Student: A phenylalanine on a loop of the target stands out, with binder side chains gathered around its ring. The target is a phage tail terminator-like protein from Phenylobacterium sp., possibly one domain of it.

Target: MSSEQAMRGILQTRLLTLGWAEWTAFEGKGFADGREPNGTIPYQEVETRFASAVPIGLARTDMLGGTFQVRLMWPVAQVRASGIGAPNARAEAIKALFPRTWKQKTGGQTVKITRAPAITRGPPQGDRDVTIVRVRFADR

Starting minibinder: QKMSAEEFKELLENLAKEAGVSPERAAPLIRALAFLYENGLFDFESEEQMKEAIEYFREAFKEEKKRQQ

The two are predicted to dock like this:
């Protein structure tokens, strides 16, 4: 699945241009340096789900695409004190990275954004207020 | 042939230096990108593919430099 890995790399690298490399929890692995979340510092979780997974033999003929999701994990106490302006501002900045006009070819792999990213509120998770950015992408 | 993880990390360190990003500021981004490379997220099958990727990473460090301001 090197194409899927390349698409993850392209999308995740783009996200990291907004900073928070040290405060990004990567899918299945956690933070790159092995740290645990600090309860007073916002962080982001990333997940990539491929919608075009098909039986062997068909994957080479189909468009590969899916959803790149960023969950912004804000301390509830900060949201209660100051409202949702800060998480919304970061969500809008992430959305601006992935407009429908964005296309990137890196290492022989192409990623295109197929829809304007969506920003939604997620269910609370422990002491975290959750804002979710969903980016729909494909390889063509 | 594939670049080793150490060679990739050295490449990233050079790109950060070229962009004017201090080692302390660059370290988290370098660690994250090296982490992604170690997990097979970049596979350079040709010199042209590697050059494309280098330019992409260079842009990432230019953005990191802008955030210092």

Tutor: That is target F26, met by A32, F35 and L36 of binder helix 2. The binder's following loop and helix 3 lie against the target's first helix and its turn at G107 and G108. All structures and outcomes here are computed, not measured. Each step is compared with the incumbent, the best design so far.

Student: Do L33E and R67I improve predicted binding over the start?

Tutor: No, it declines sharply. Binder L33 in helix 2 rests on target T13, and R67 in helix 3 on target L18 and G19. The variant has no reliable placement, so its contacts are unknown. Burying a charge at 33 may be costly, but either substitution could be responsible.

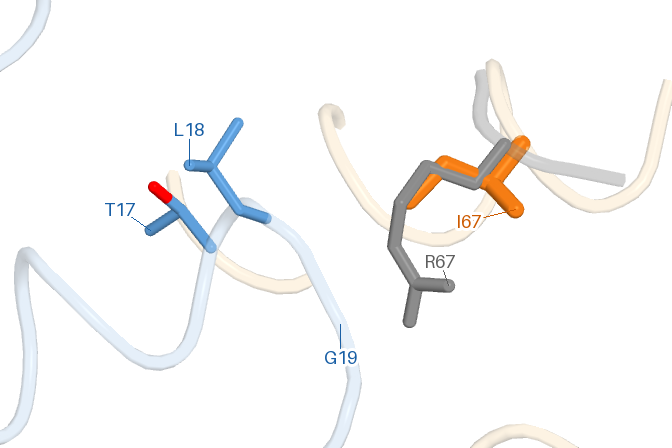
R67I near target T17, L18 and G19, with the variant overlaid on the earlier pose; old side chains are gray, new ones orange and target residues blue. The close-ups each come from a single predicted structure, whose polar contacts are dashed; the description keeps to bonds found in a majority of the models.

Student: Are R31Y and F57L beneficial, detrimental or neutral?

Tutor: Detrimental, in the prediction. In helix 2, arginine lies against target A32 and D33, whereas tyrosine only grazes A32. In helix 3, leucine scarcely reaches target T13, which phenylalanine covers. Thinner packing at either spot could explain it.

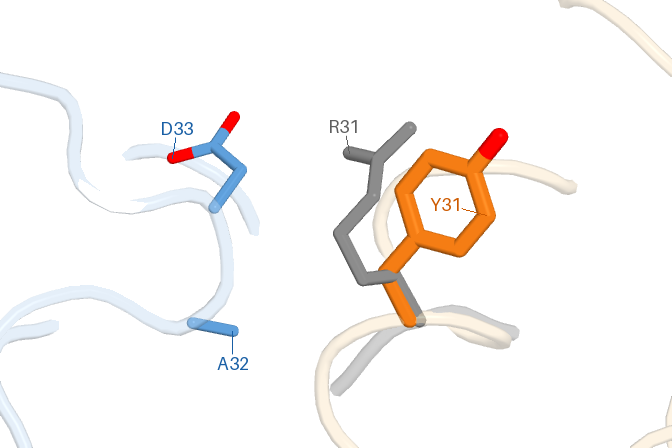
R31Y with target A32 and D33.

Student: Is the variant with L36F and E52Y worth pursuing?

Tutor: No, it is predicted to bind far worse. Binder L36 fits against target Q12 and F26, while E52 in helix 3 touches target K105 and hydrogen-bonds to the G107 and G108 backbone. The rings may be too bulky, though no trustworthy pose emerges to show it.

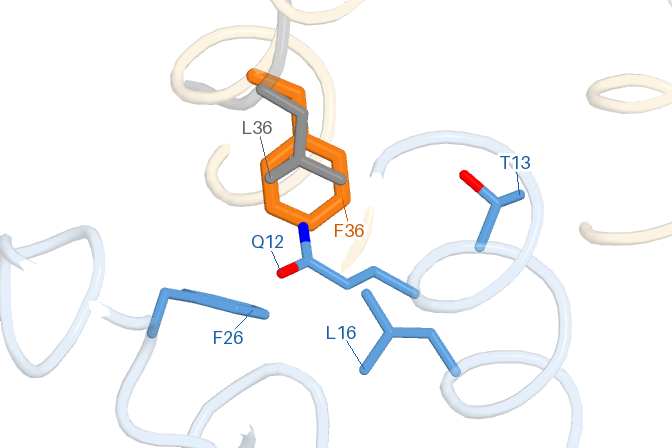
L36F among target Q12, T13, L16 and F26.

Student: Where do F42M and A53L land relative to the incumbent?

Tutor: Far below it in predicted binding. Loop residue 42 still lies on target G9, and leucine at 53 in helix 3 presses on target T106, which alanine only brushes. Binder L41 loses target Q5, and R67 loses G19. The larger residue at 53 may shift the binder, but the contacts hardly explain so large a drop.

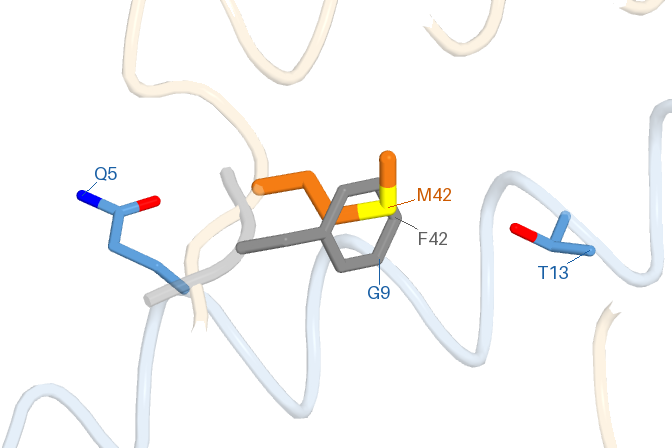
F42M by target Q5, G9 and T13, with the old binder overlaid on the new pose.

Student: Does modelled binding improve with P28E and L41F?

Tutor: No, it declines. Residue 28 in helix 2 keeps touching target E22. As glutamate it forms a salt bridge with target R35, but sits near the like charges of target E22 and D33. Phenylalanine in the loop adds target G9 to leucine's Q5 and R8. Repulsion may outweigh these gains.

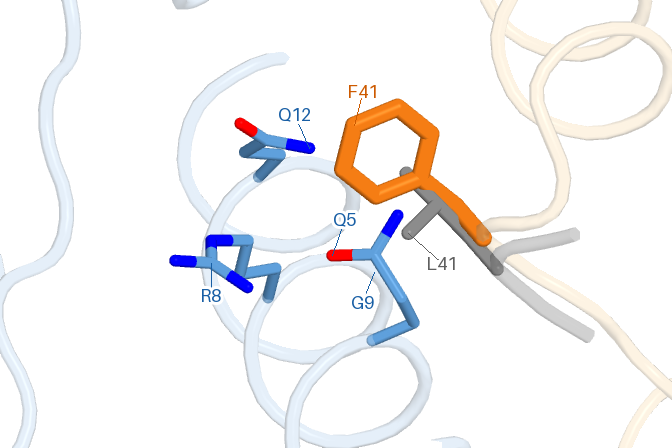
L41F with target Q5, R8, G9 and Q12.

Student: Which label suits L29A with L36A?

Tutor: Strongly detrimental, as modelled. In helix 2, residue 29 goes from resting on target L16 to skimming it, and 36 keeps target F26 but loses Q12. Binder L41 also leaves target Q5 and R8. Lost hydrophobic bulk is a plausible cause, which a new salt bridge from binder R31 to target D33 does not offset.

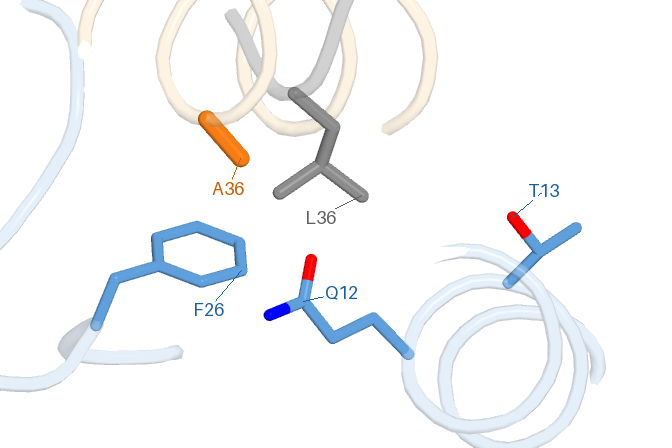
L36A near target Q12, T13 and F26.

Student: Are E52K and Y56W worth pursuing?

Tutor: No, expected binding is much worse. Binder Y56 in helix 3 nestles among target I10, T13, Q104 and T106, hydrogen-bonding to the I10 and R14 backbone. Tryptophan lacks its hydroxyl, and lysine at 52 cannot accept hydrogen bonds as glutamate can. Either could matter, but the variant's placement is too uncertain to tell.

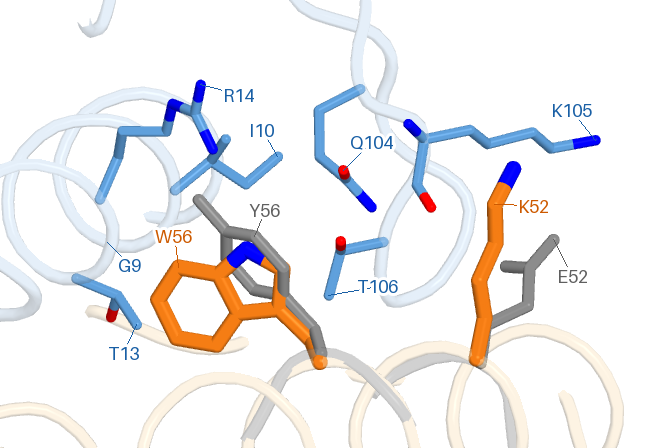
Y56W and E52K near target I10, T13, R14, Q104, K105 and T106, with the variant overlaid on the earlier pose.

Student: Where does L33I with F42A land?

Tutor: Below the incumbent, by prediction. Binder residue 33 loses steady contact with target T13, and 42 with target G9. The hydrogen bond from binder N39 to target K29 also goes. Glycine leaves a flat patch that a ring can cover, and alanine is probably too short, though isoleucine's different branching may contribute.

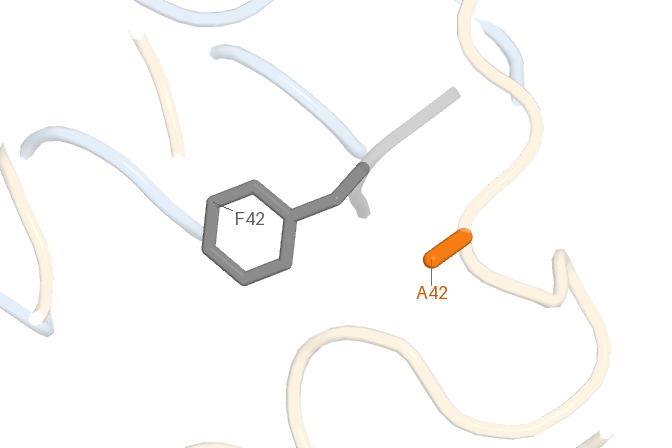
F42A, with the old binder overlaid on the new pose and no target residue close enough to draw.

Student: Do R31T and Q49N improve on the incumbent?

Tutor: No, predicted binding declines. Threonine keeps target A32 and D33. In helix 3, glutamine lies against target G107 and G108, while asparagine hydrogen-bonds to their backbone. Binder N39 loses its bond to target K29, but the contacts give no clear explanation.

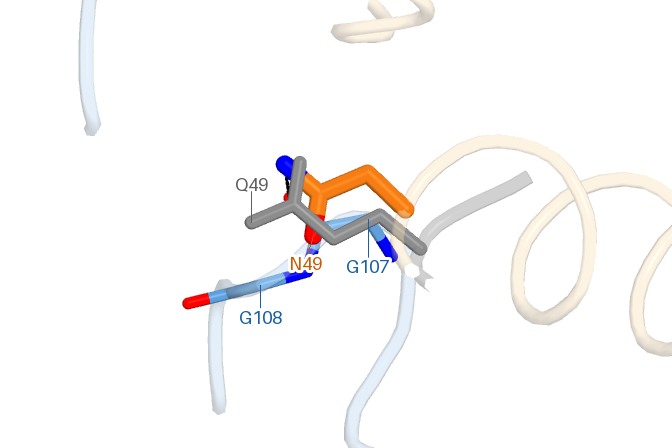
Q49N beside target G107 and G108.

Student: How would you label E63L with E64R?

Tutor: Beneficial, according to the prediction, so this becomes the incumbent. Both sit late in helix 3. Leucine keeps glutamate's contact with target T17, and arginine reaches T17 where E64 has no steady partner. Threonine's methyl group may prefer leucine and arginine's long hydrocarbon stem to acids. The gain belongs to the pair, and comes although binder R31 loosens from target A32 and D33, and L36 from Q12.

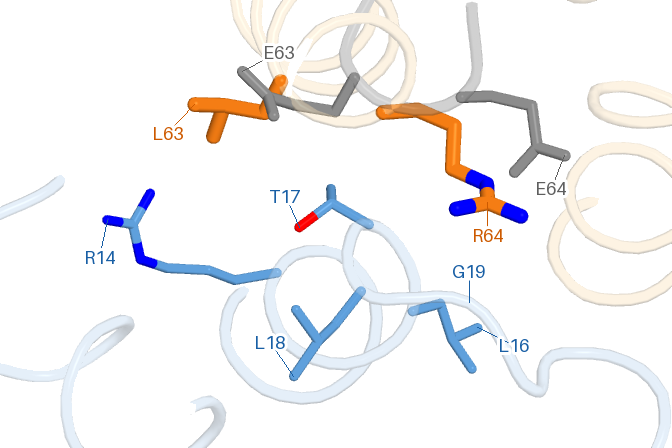
E63L and E64R around target R14, L16, T17, L18 and G19.

Student: Is adding R31S and A60G worthwhile?

Tutor: No, the variant is predicted to bind worse. Serine hydrogen-bonds to target D33, where arginine now only grazes target A32. In helix 3, alanine lightly touches target T13 and T17, and glycine only T17. Glycine may loosen the helix, but the contacts leave the cause open.

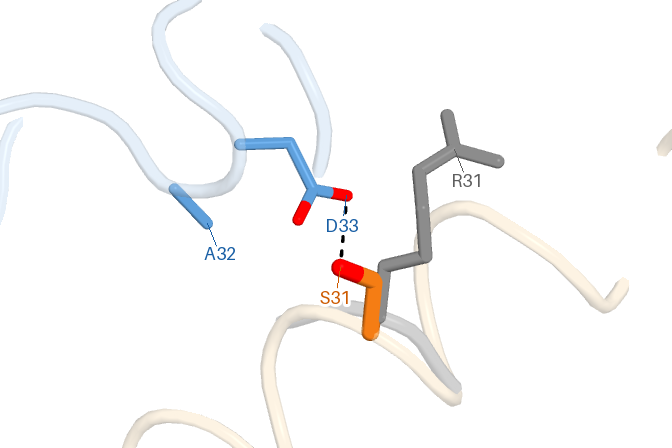
R31S with target A32 and D33.

Student: Where do L41M and D43N land?

Tutor: Above the incumbent in modelled binding, so both are carried forward. In the loop, leucine now touches target R8 and G9, and flexible methionine adds Q5. Aspartate barely reaches target M1, whereas asparagine settles against M1 and G107 and hydrogen-bonds to the G107 backbone. Its amide can donate a bond, which may help. Binder N39 trades target K29 for a backbone hydrogen bond with Q5. Neither substitution can take sole credit.

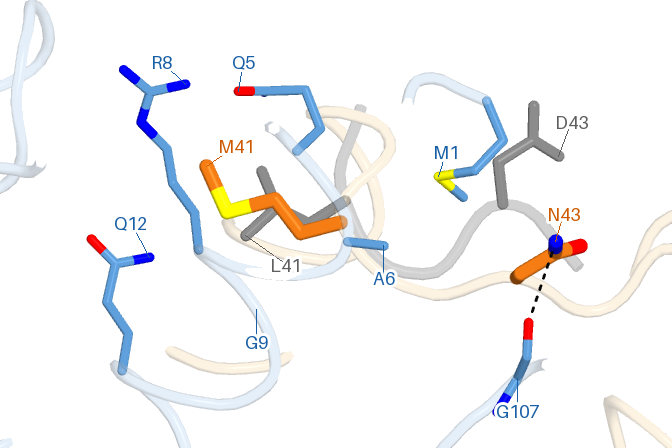
L41M and D43N among target M1, Q5, R8, G9 and G107.

Student: Is binding expected to improve with F42L and E52N?

Tutor: No, it falls steeply. Leucine only skims target G9, and asparagine loses glutamate's bonds to the target G107 and G108 backbone. Binder M41 also slips off target Q5. Both the ring and the acid may be anchors, but their effects are not separated.

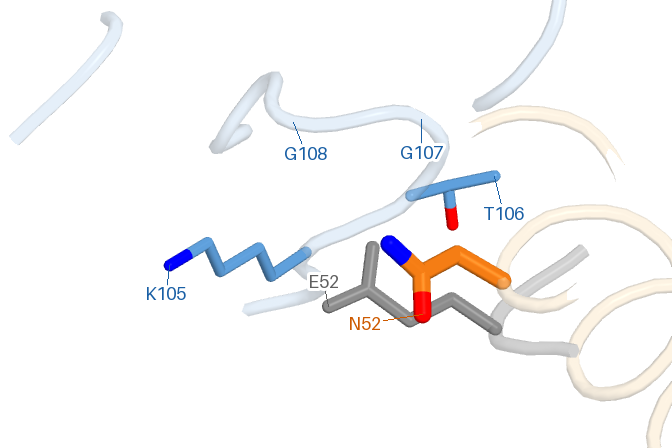
E52N near target K105, T106, G107 and G108.

Student: What label fits R31K with A53E?

Tutor: Neutral in the prediction, so the incumbent stays. Lysine touches target D33 without the salt bridge arginine now makes. Glutamate at 53 turns a faint contact into hydrogen bonds with target T106, while binder F57 loses target T13. Gains and losses may cancel.

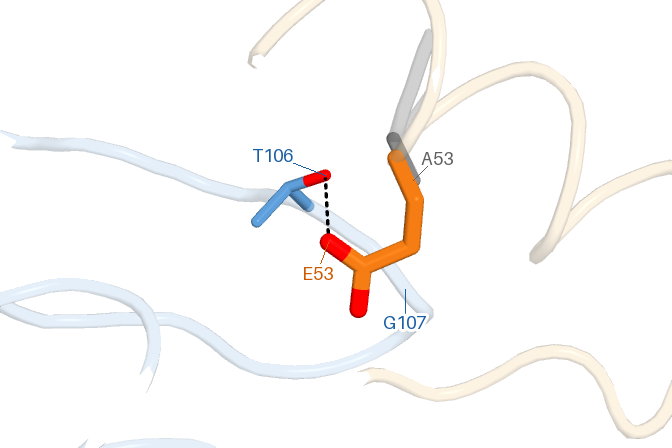
A53E with target T106 and G107.

Student: Are F35L and E45N worth pursuing?

Tutor: Not for predicted binding, which is about unchanged. Leucine in helix 2 keeps target F26 and K29 and adds target A32, suggesting that a ring is optional here. Loop residue 45 gives up only a faint touch on target M1.

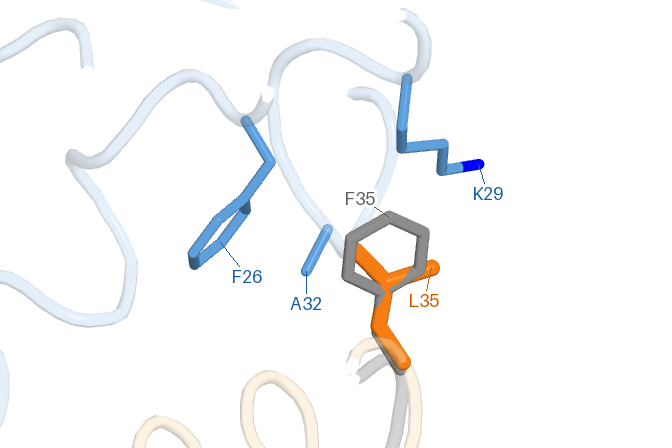
F35L against target F26, K29 and A32.

Student: Where do L29D and E52D land?

Tutor: On par, as computed. Residue 29 retains only a light touch on target L16 and A21, so its leucine looks dispensable in this design. Aspartate at 52 loses target G108 but keeps a bond to the G107 backbone and rests on T106. A shorter acid apparently suffices.

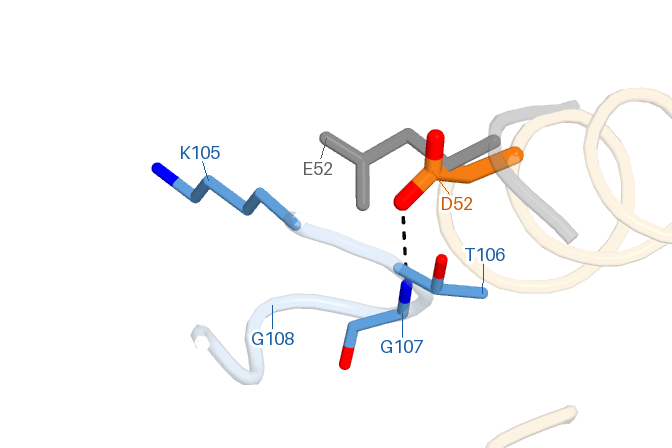
E52D beside target K105, T106, G107 and G108.

Student: Which design is best overall?

Tutor: The one carrying L41M, D43N, E63L and E64R. It is predicted to bind better than the start, with a confidently modelled interface.

Best design: QKMSAEEFKELLENLAKEAGVSPERAAPLIRALAFLYENGMFNFESEEQMKEAIEYFREAFKLRKKRQQ

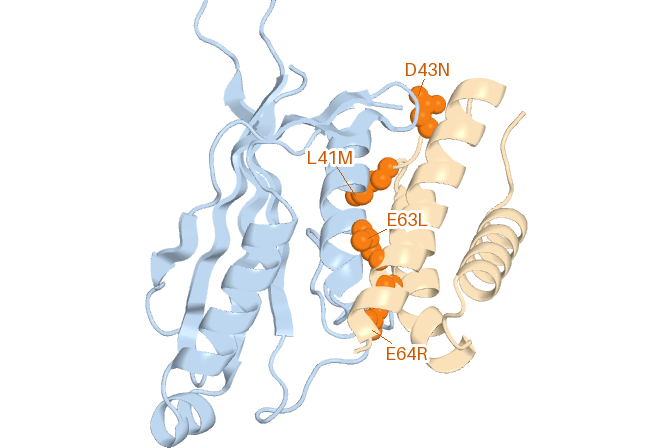
The whole final complex, with the target pale blue, the binder pale orange and side chains that differ from the start as orange spheres.

Student: What does this target want from a binder?

Tutor: Every step pairs substitutions, so single-position preferences are inferences. The predictions favor hydrophobic cover along the target's first helix: binder M41 at Q5 and R8, F42 over G9, L33 and F57 on T13, and Y56 by I10, with its hydroxyl available for backbone bonding. Target T17 suits leucine at 63 together with arginine at 64. Target F26 suits leucine at 36 and either leucine or phenylalanine at 35. At the target's G107 turn, they favor backbone hydrogen bonds from an acid at 52 and asparagine at 43. A basic residue at 31 appears to suit target D33.

They disfavor variants that shrink 36 or 42, enlarge 36 or 56, remove the acid at 52, or put glycine at 60. Acids at 28 and 33 also look risky. Added hydrogen bonds alone are no guarantee of better predicted binding.